Side-chain swaps in a nanobody designed against a Rhodospirillales plasmid stabilization protein

Target, a plasmid stabilization protein from Rhodospirillales: MLQIVYARDARKALRKIPKKTRDSILQKIDLIAQNPLRTDLDIKPLKGVSAHRLRVGQYRVIYTEDGIILDVLKVGPRGDVYDKL

Starting nanobody (VHH): QVQLVESGGGLVQPGGSLRLSCVASGFTFSSDSSDSMGWFRQAPGKEREGLSLINLGSGGSTSYSDSVKGRFTISRDNAKNTVYLQMNSLKPEDTAVYYCVAFRRRGFPLNTYWGQGTQVTVSS

Computed backbone of the complex, before any changes:
Amino acid sequence: MLQIVYARDARKALRKIPKKTRDSILQKIDLIAQNPLRTDLDIKPLKGVSAHRLRVGQYRVIYTEDGIILDVLKVGPRGDVYDKL
Amino acid sequence: QVQLVESGGGLVQPGGSLRLSCVASGFTFSSDSSDSMGWFRQAPGKEREGLSLINLGSGGSTSYSDSVKGRFTISRDNAKNTVYLQMNSLKPEDTAVYYCVAFRRRGFPLNTYWGQGTQVTVSS
Repeated sequence: MLQIVYARDARKALRKIPKKTRDSILQKIDLIAQNPLRTDLDIKPLKGVSAHRLRVGQYRVIYTEDGIILDVLKVGPRGDVYDKL
Repeated sequence: QVQLVESGGGLVQPGGSLRLSCVASGFTFSSDSSDSMGWFRQAPGKEREGLSLINLGSGGSTSYSDSVKGRFTISRDNAKNTVYLQMNSLKPEDTAVYYCVAFRRRGFPLNTYWGQGTQVTVSS
């Protein structure tokens, strides 16, 4: 099971998301930490960087994992989350 | 240069307690830090297992794996640049080498630093 670290921007964004949606996002992040190779979540690798994108409804989660840590870099709406990667 | 030095391991009977310490050098704990520290362990023949993390910044949020939740407590002393793991109600399956780890944010991926490890043996 990977340990989860949240970057400051991701923590700030999560606090602003309504609780029901935030809880769904956090649950899916926990599932990835348990098994990063799972195939039942909407995950795609990002081109040009060493990161992945999880989609949860209208929100995107940008993260990396290295077999030890799952680092959540950004959380945000569809268009905004890819800025400044 | 970042260094992490663990201490406090040893032999203990089932149901006993130990307190591990990890002294960090090469960086300081600050209230605006984005760094985290924590503890992993590796038992013989098993993969390394994450146990607990503590955020070094303001708020000091903590997390625990299910295997140790309720028995182990992570804490820190910023003045001593030290992170602790209080281990209570120890079981034979807690026998492992325990590693201090630091995850330092310098962009991504995080920079990861490991201590040398300290042996904990829980046996009758």

The site comprised target strand residues Q3 to Y6, T64, I69, D71 and L73, loop residues A7, S50 and I68, and the helical arginines R8 and R11. Numbering is sequential along each chain and follows no antibody scheme. All structures and outcomes were computed rather than measured, and real binding may differ.

Initially, the binder's CDR1 residues D32 (through its backbone) and S34 hydrogen-bonded to target R8. Binder F40, G50 and L53 met target Q3, while binder F40, F103 and W114 lay against target I68. In CDR3, F103 also touched target I69, and R105, F108 and L110 covered target V5, A7, T64, D71 and L73.

Step 1. Per the model, R105Y with L110M in CDR3 probably impaired recognition of the target. Binder R105 had rested on target A7 and formed a salt bridge with D71, while binder L110 had touched target V5 and D71. The variant could not be placed reliably, so the lost charge pair was only a possible cause. The starting sequence remained the working design.

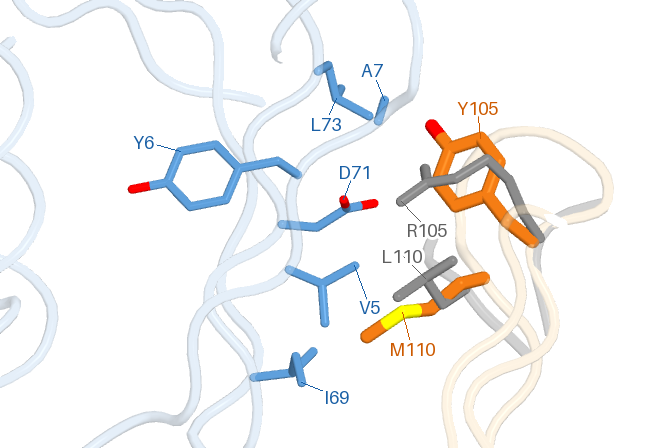
R105Y and L110M overlaid on the earlier pose near target V5, A7 and D71, with old side chains gray, new ones orange and target residues blue. Dashes in these pictures mark polar contacts in a single prediction; only those that persist from model to model count as bonds in the text.

Step 2. The modelled interface after S34N in CDR1 and F108I in CDR3 was plausibly far more stable. Binder S34 had hydrogen-bonded to target R8, whereas N34 both bonded to its backbone and packed against it. The smaller I108 kept target L73 but gave up T64. Elsewhere, binder N55 gained a hydrogen bond to target R11, and binder W114 left target I68. The closer hold on the arginines may have helped, but neither swap was isolated. Both were kept.

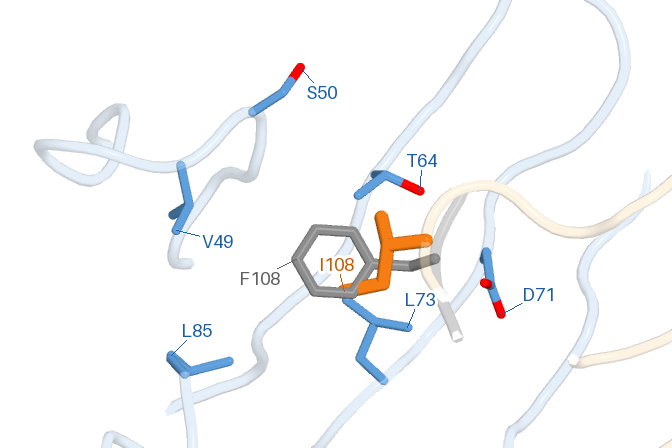
F108I near target T64 and L73.

Step 3. When L53I was introduced into CDR2 of the working design, predicted binding improved. Both isomers lay against target Q3, so the contacts did not explain the gain, although branching nearer the backbone may have fitted the target strand better. The swap was carried forward.

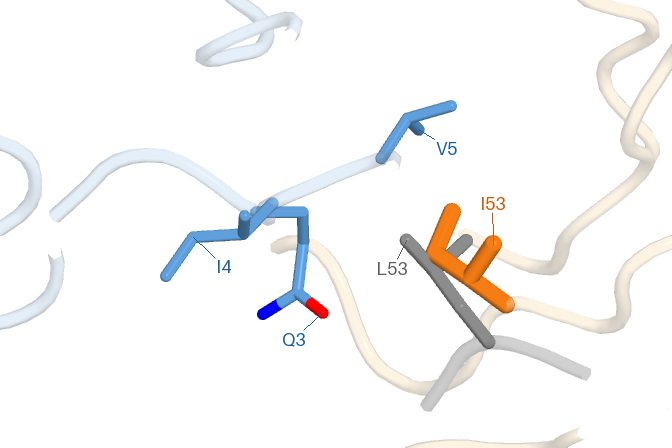
L53I beside target Q3, I4 and V5.

Step 4. After F103V in CDR3, the binder was expected to hold the target more loosely than the working design did. Valine still reached target I69, but binder N55 no longer packed against target R11. A small side chain may have filled this hydrophobic spot less well than a ring. F103 was retained.

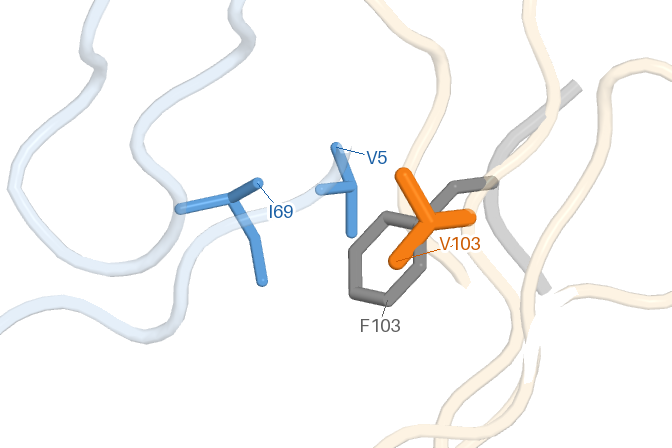
F103V near target V5 and I69.

Step 5. Per the model, N34E with R105Y probably impaired recognition severely. Binder N34 had held the backbone of target R8, and binder R105 had paired with target D71, but no dependable arrangement emerged for their replacements. Tyrosine cannot form that salt bridge, though the longer side chain at 34 may also have contributed. Both swaps were dropped.

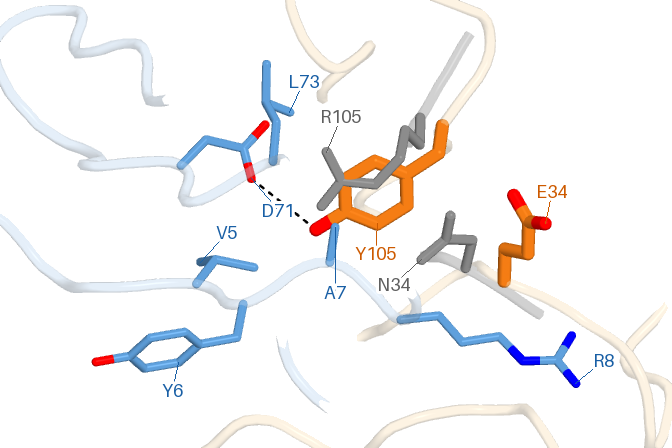
N34E and R105Y near target A7, R8 and D71.

Step 6. The computed interface after S61A in CDR2 and R105K was plausibly far less stable. Binder S61 had only grazed target R11, making the change opposite target A7 and D71 the likelier cause, although the variant's placement was uncertain. Lysine kept the positive charge, which suggested a role for arginine's reach and its flat, hydrogen-bonding head. Neither swap was kept.

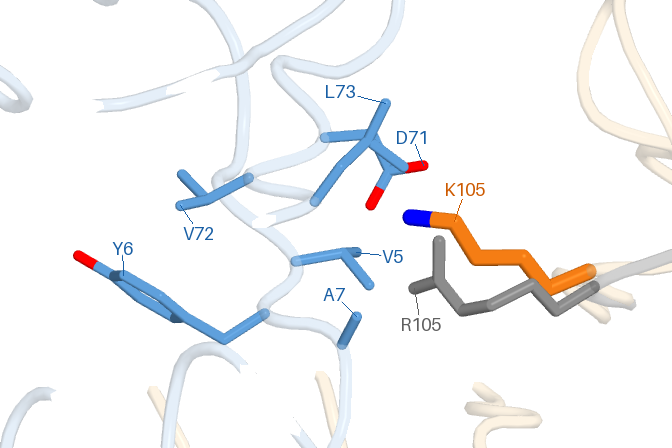
R105K overlaid on the earlier pose near target A7 and D71.

Step 7. When S33T in CDR1 and N55Q in CDR2 were introduced, predicted binding held steady. Binder residue 33 brushed target R8 in either form. Binder Q55 exchanged the contacts with target R11 for a hydrogen bond to the backbone of target Y6, apparently an even trade. The working design was unchanged.

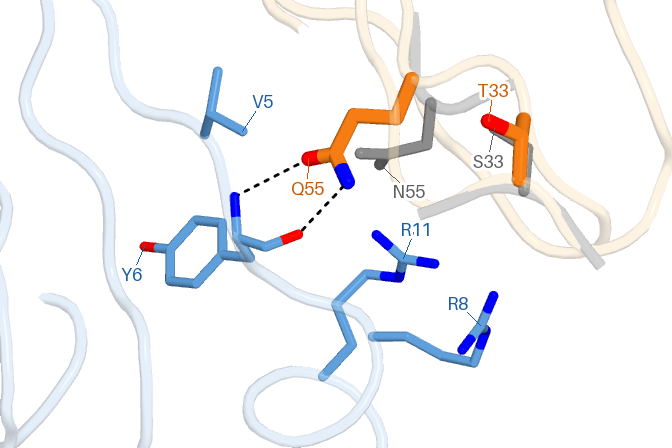
S33T and N55Q near target Y6, R8 and R11.

Step 8. After I108V and T112V in CDR3, the binder was predicted to grip the target more loosely. Binder V108 still touched target L73, and residue 112 made no lasting target contact before or after. Shortening 108 may have thinned the hydrophobic packing, but an effect of 112 on the loop could not be excluded. Both were discarded.

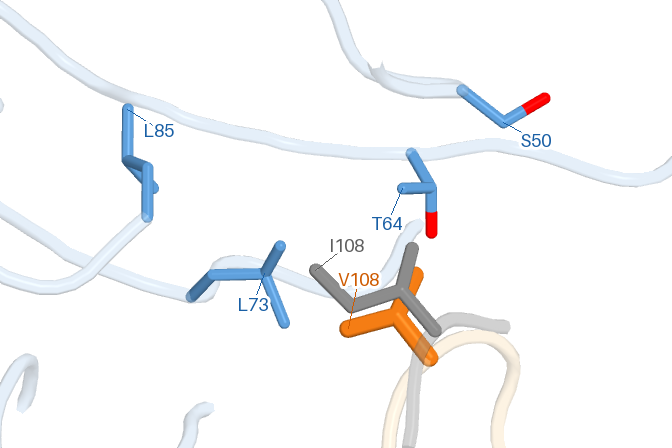
I108V near target T64 and L73.

Step 9. Per the model, R105W with L110N probably weakened recognition greatly. The swaps removed the charged partner of target D71 and put a polar amide where leucine had covered target V5, I69 and D71. Either could have been costly, and the modelled complex was too uncertain to show new contacts. Neither was adopted.

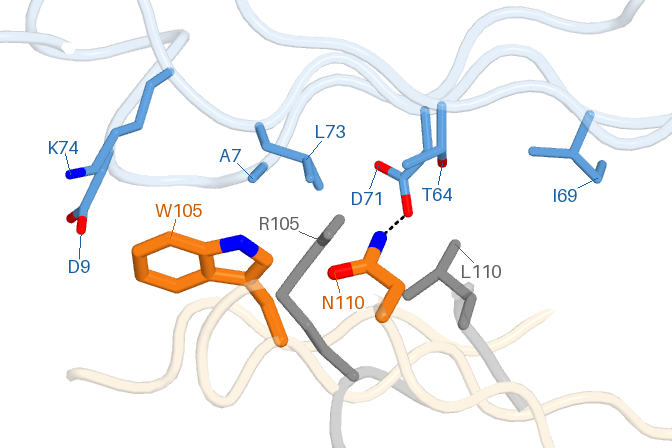
R105W and L110N near target A7, I69 and D71.

Step 10. The modelled interface after N34D and F103W was plausibly more stable. Binder D34 preserved the packing and backbone hydrogen bond with target R8, and added contact with A7 and a salt bridge to R11. Binder W103 lay on target I69, as phenylalanine had. The backbone of binder S33 gained a hydrogen bond to target R8, while binder N55 lost its packing on R11. A negative charge probably suited the two arginines, though the larger ring may have shared the credit. Both swaps entered the working design.

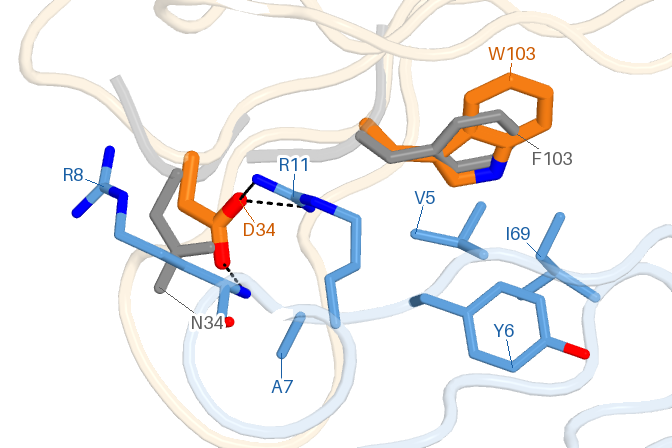
N34D and F103W near target A7, R8, R11 and I69.

Step 11. When D32E was introduced into CDR1, computed binding stayed about level. Both residues hydrogen-bonded to target R8 through their own backbone, which probably made side-chain length unimportant. D32 stayed.

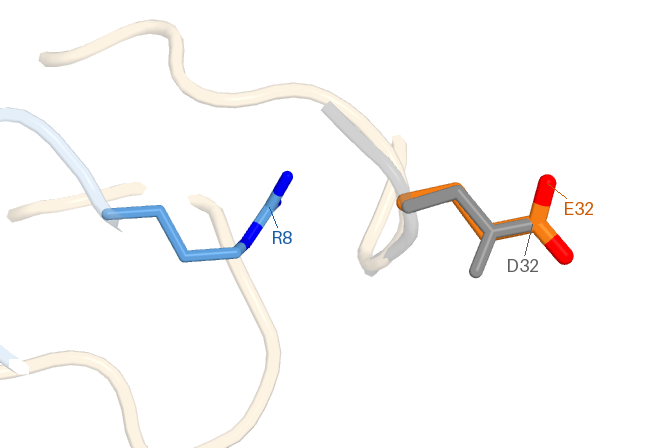
D32E beside target R8.

Step 12. After D34F, the binder was expected to hold the target far more loosely. No reliable pose was found, but a phenyl ring could supply neither the hydrogen bond to the backbone of target R8 nor the salt bridge to R11, and it may have crowded the site. The swap was rejected.

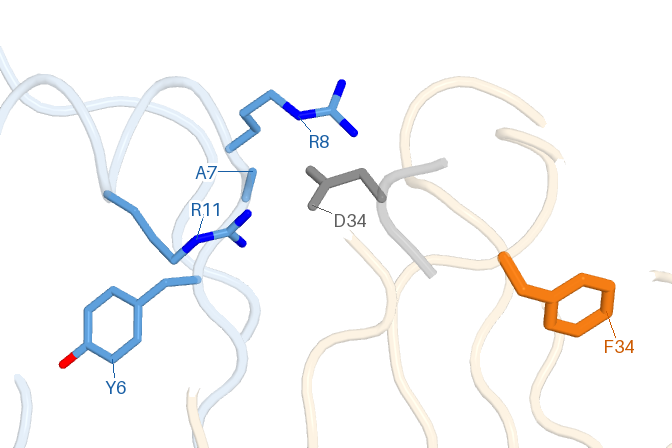
D34F overlaid on the earlier pose near target A7, R8 and R11.

Step 13. Per the model, D34S with I53L, both returns to starting residues, probably impaired recognition severely. Binder S34 made no persistent contact, and the backbones of binder D32 and S33 also let go of target R8. Binder L53 kept target V5 but lost Q3. New packing of binder W103 on target I68 and binder L110 on target I69 did not compensate. Aspartate may therefore have anchored the neighbouring stretch of CDR1, though step 3 suggested that leucine also carried a cost. Both reversions were dropped.

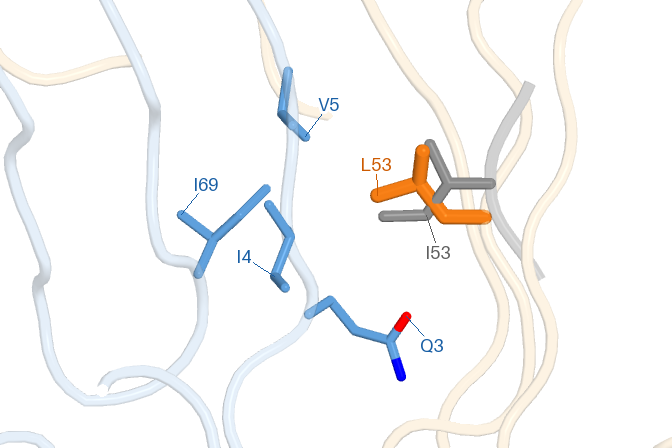
I53L near target Q3 and V5.

Step 14. The predicted interface after S31T in CDR1 was plausibly as stable as before. Either residue only skimmed target R8, so the added methyl group presumably had little to act on. S31 was retained.

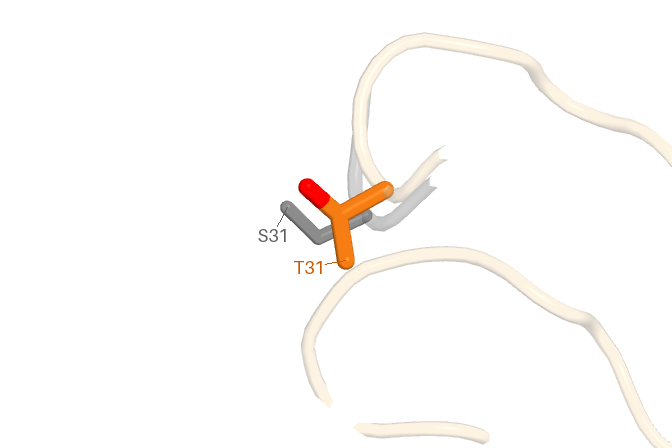
S31T, with no target residue close enough to be drawn.

Step 15. When D34Y and N55M were introduced, predicted binding declined sharply. Binder D34 had engaged target A7, R8 and R11, whereas binder N55 had by then only glancing contact with target Y6 and R11. The new contacts could not be assigned, but the resemblance to step 12 pointed to the ring at 34. Neither swap was kept.

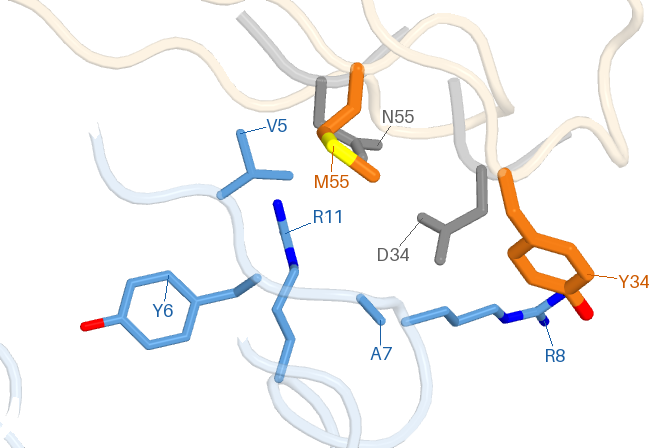
D34Y and N55M near target Y6, R8 and R11.

Step 16. After D34E, the binder was modelled as holding the target more loosely. Glutamate kept the packing and backbone hydrogen bond with target R8, but lost A7 and formed its salt bridge with R8 instead of R11. With charge unchanged, the extra methylene apparently placed the carboxylate less well. D34 stayed.

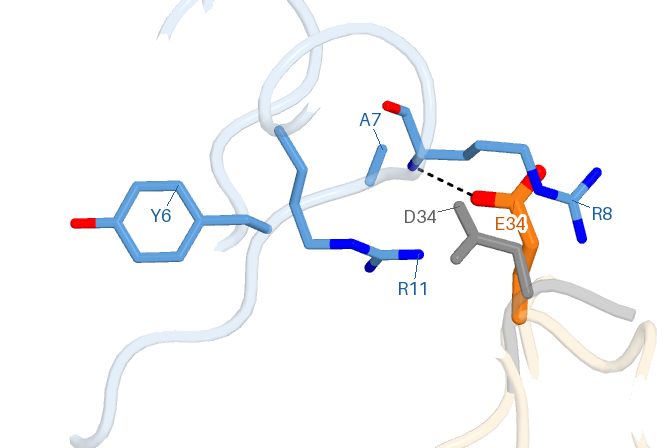
D34E near target A7, R8 and R11.

Step 17. Per the model, D34S with R105W probably damaged recognition greatly. The pair removed the binder's salt-bridge partners for target R11 and D71, and the variant had no trustworthy placement. Both losses may have mattered, and both swaps were discarded.

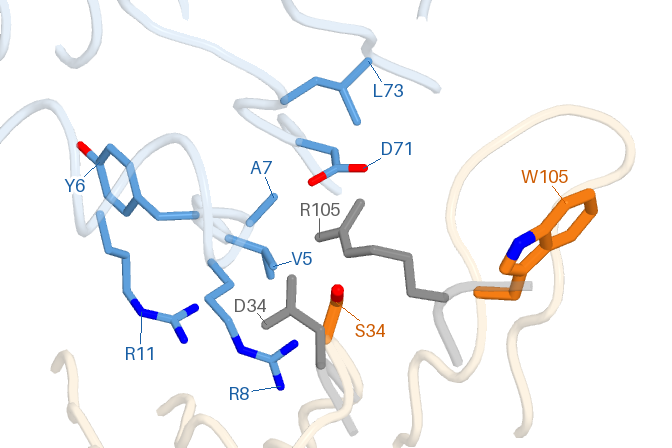
D34S and R105W overlaid on the earlier pose near target R8, R11 and D71.

Step 18. The computed interface after D34R and W103F was plausibly far less stable. Binder R34 still lay against target R8, but brought like charges together and lost the backbone hydrogen bond and the contacts with target A7 and R11. Binder F103 kept target I69, so the charge reversal seemed the likelier cause. Neither swap was adopted.

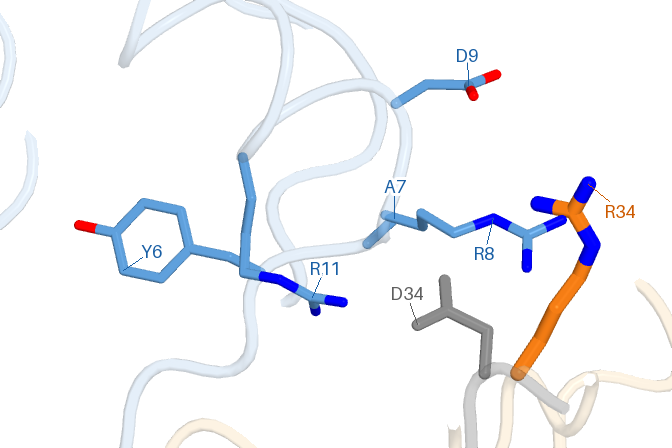
D34R near target R8 and R11.

The best design was that of step 10, which carried S34D, L53I, F103W and F108I relative to the start. It was predicted to bind far better than the starting nanobody, and its interface was modelled with confidence.

Final nanobody: QVQLVESGGGLVQPGGSLRLSCVASGFTFSSDSDDSMGWFRQAPGKEREGLSIINLGSGGSTSYSDSVKGRFTISRDNAKNTVYLQMNSLKPEDTAVYYCVAWRRRGIPLNTYWGQGTQVTVSS

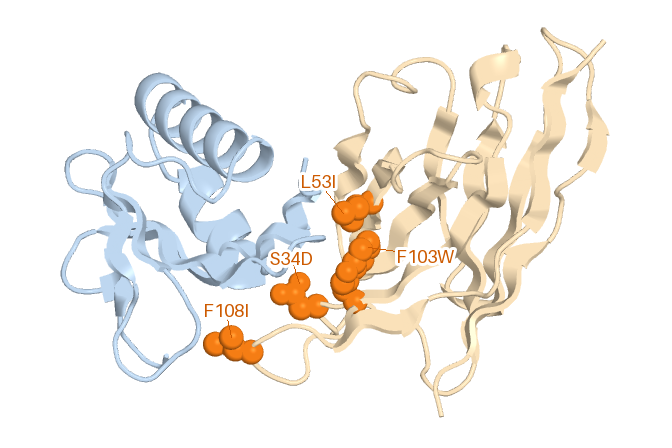
The final complex, with the target pale blue, the binder pale orange and side chains that differ from the start as orange spheres.

Overall, the predictions favored two charged anchors with hydrophobic packing alongside. Binder position 34 did best with aspartate, a short acid that reached both the backbone of target R8 and the charge of R11, while the backbones of binder 32 and 33 also held R8. Position 105 did best with arginine against target D71. Every variant lacking it fared worse, even with lysine, although it was never swapped alone.

For packing, the predictions favored isoleucine at binder 53 against target Q3 and V5, an aromatic ring at 103 against I69 and, less certainly, isoleucine at 108 against L73 and leucine at 110 beside D71. Framework F40 and W114 covered target I68, and conservative swaps at binder 31 to 33 and 55 made little difference. The changes to avoid, by these predictions, were longer, aromatic or positive side chains at 34, a small one at 103, and the loss of arginine at 105.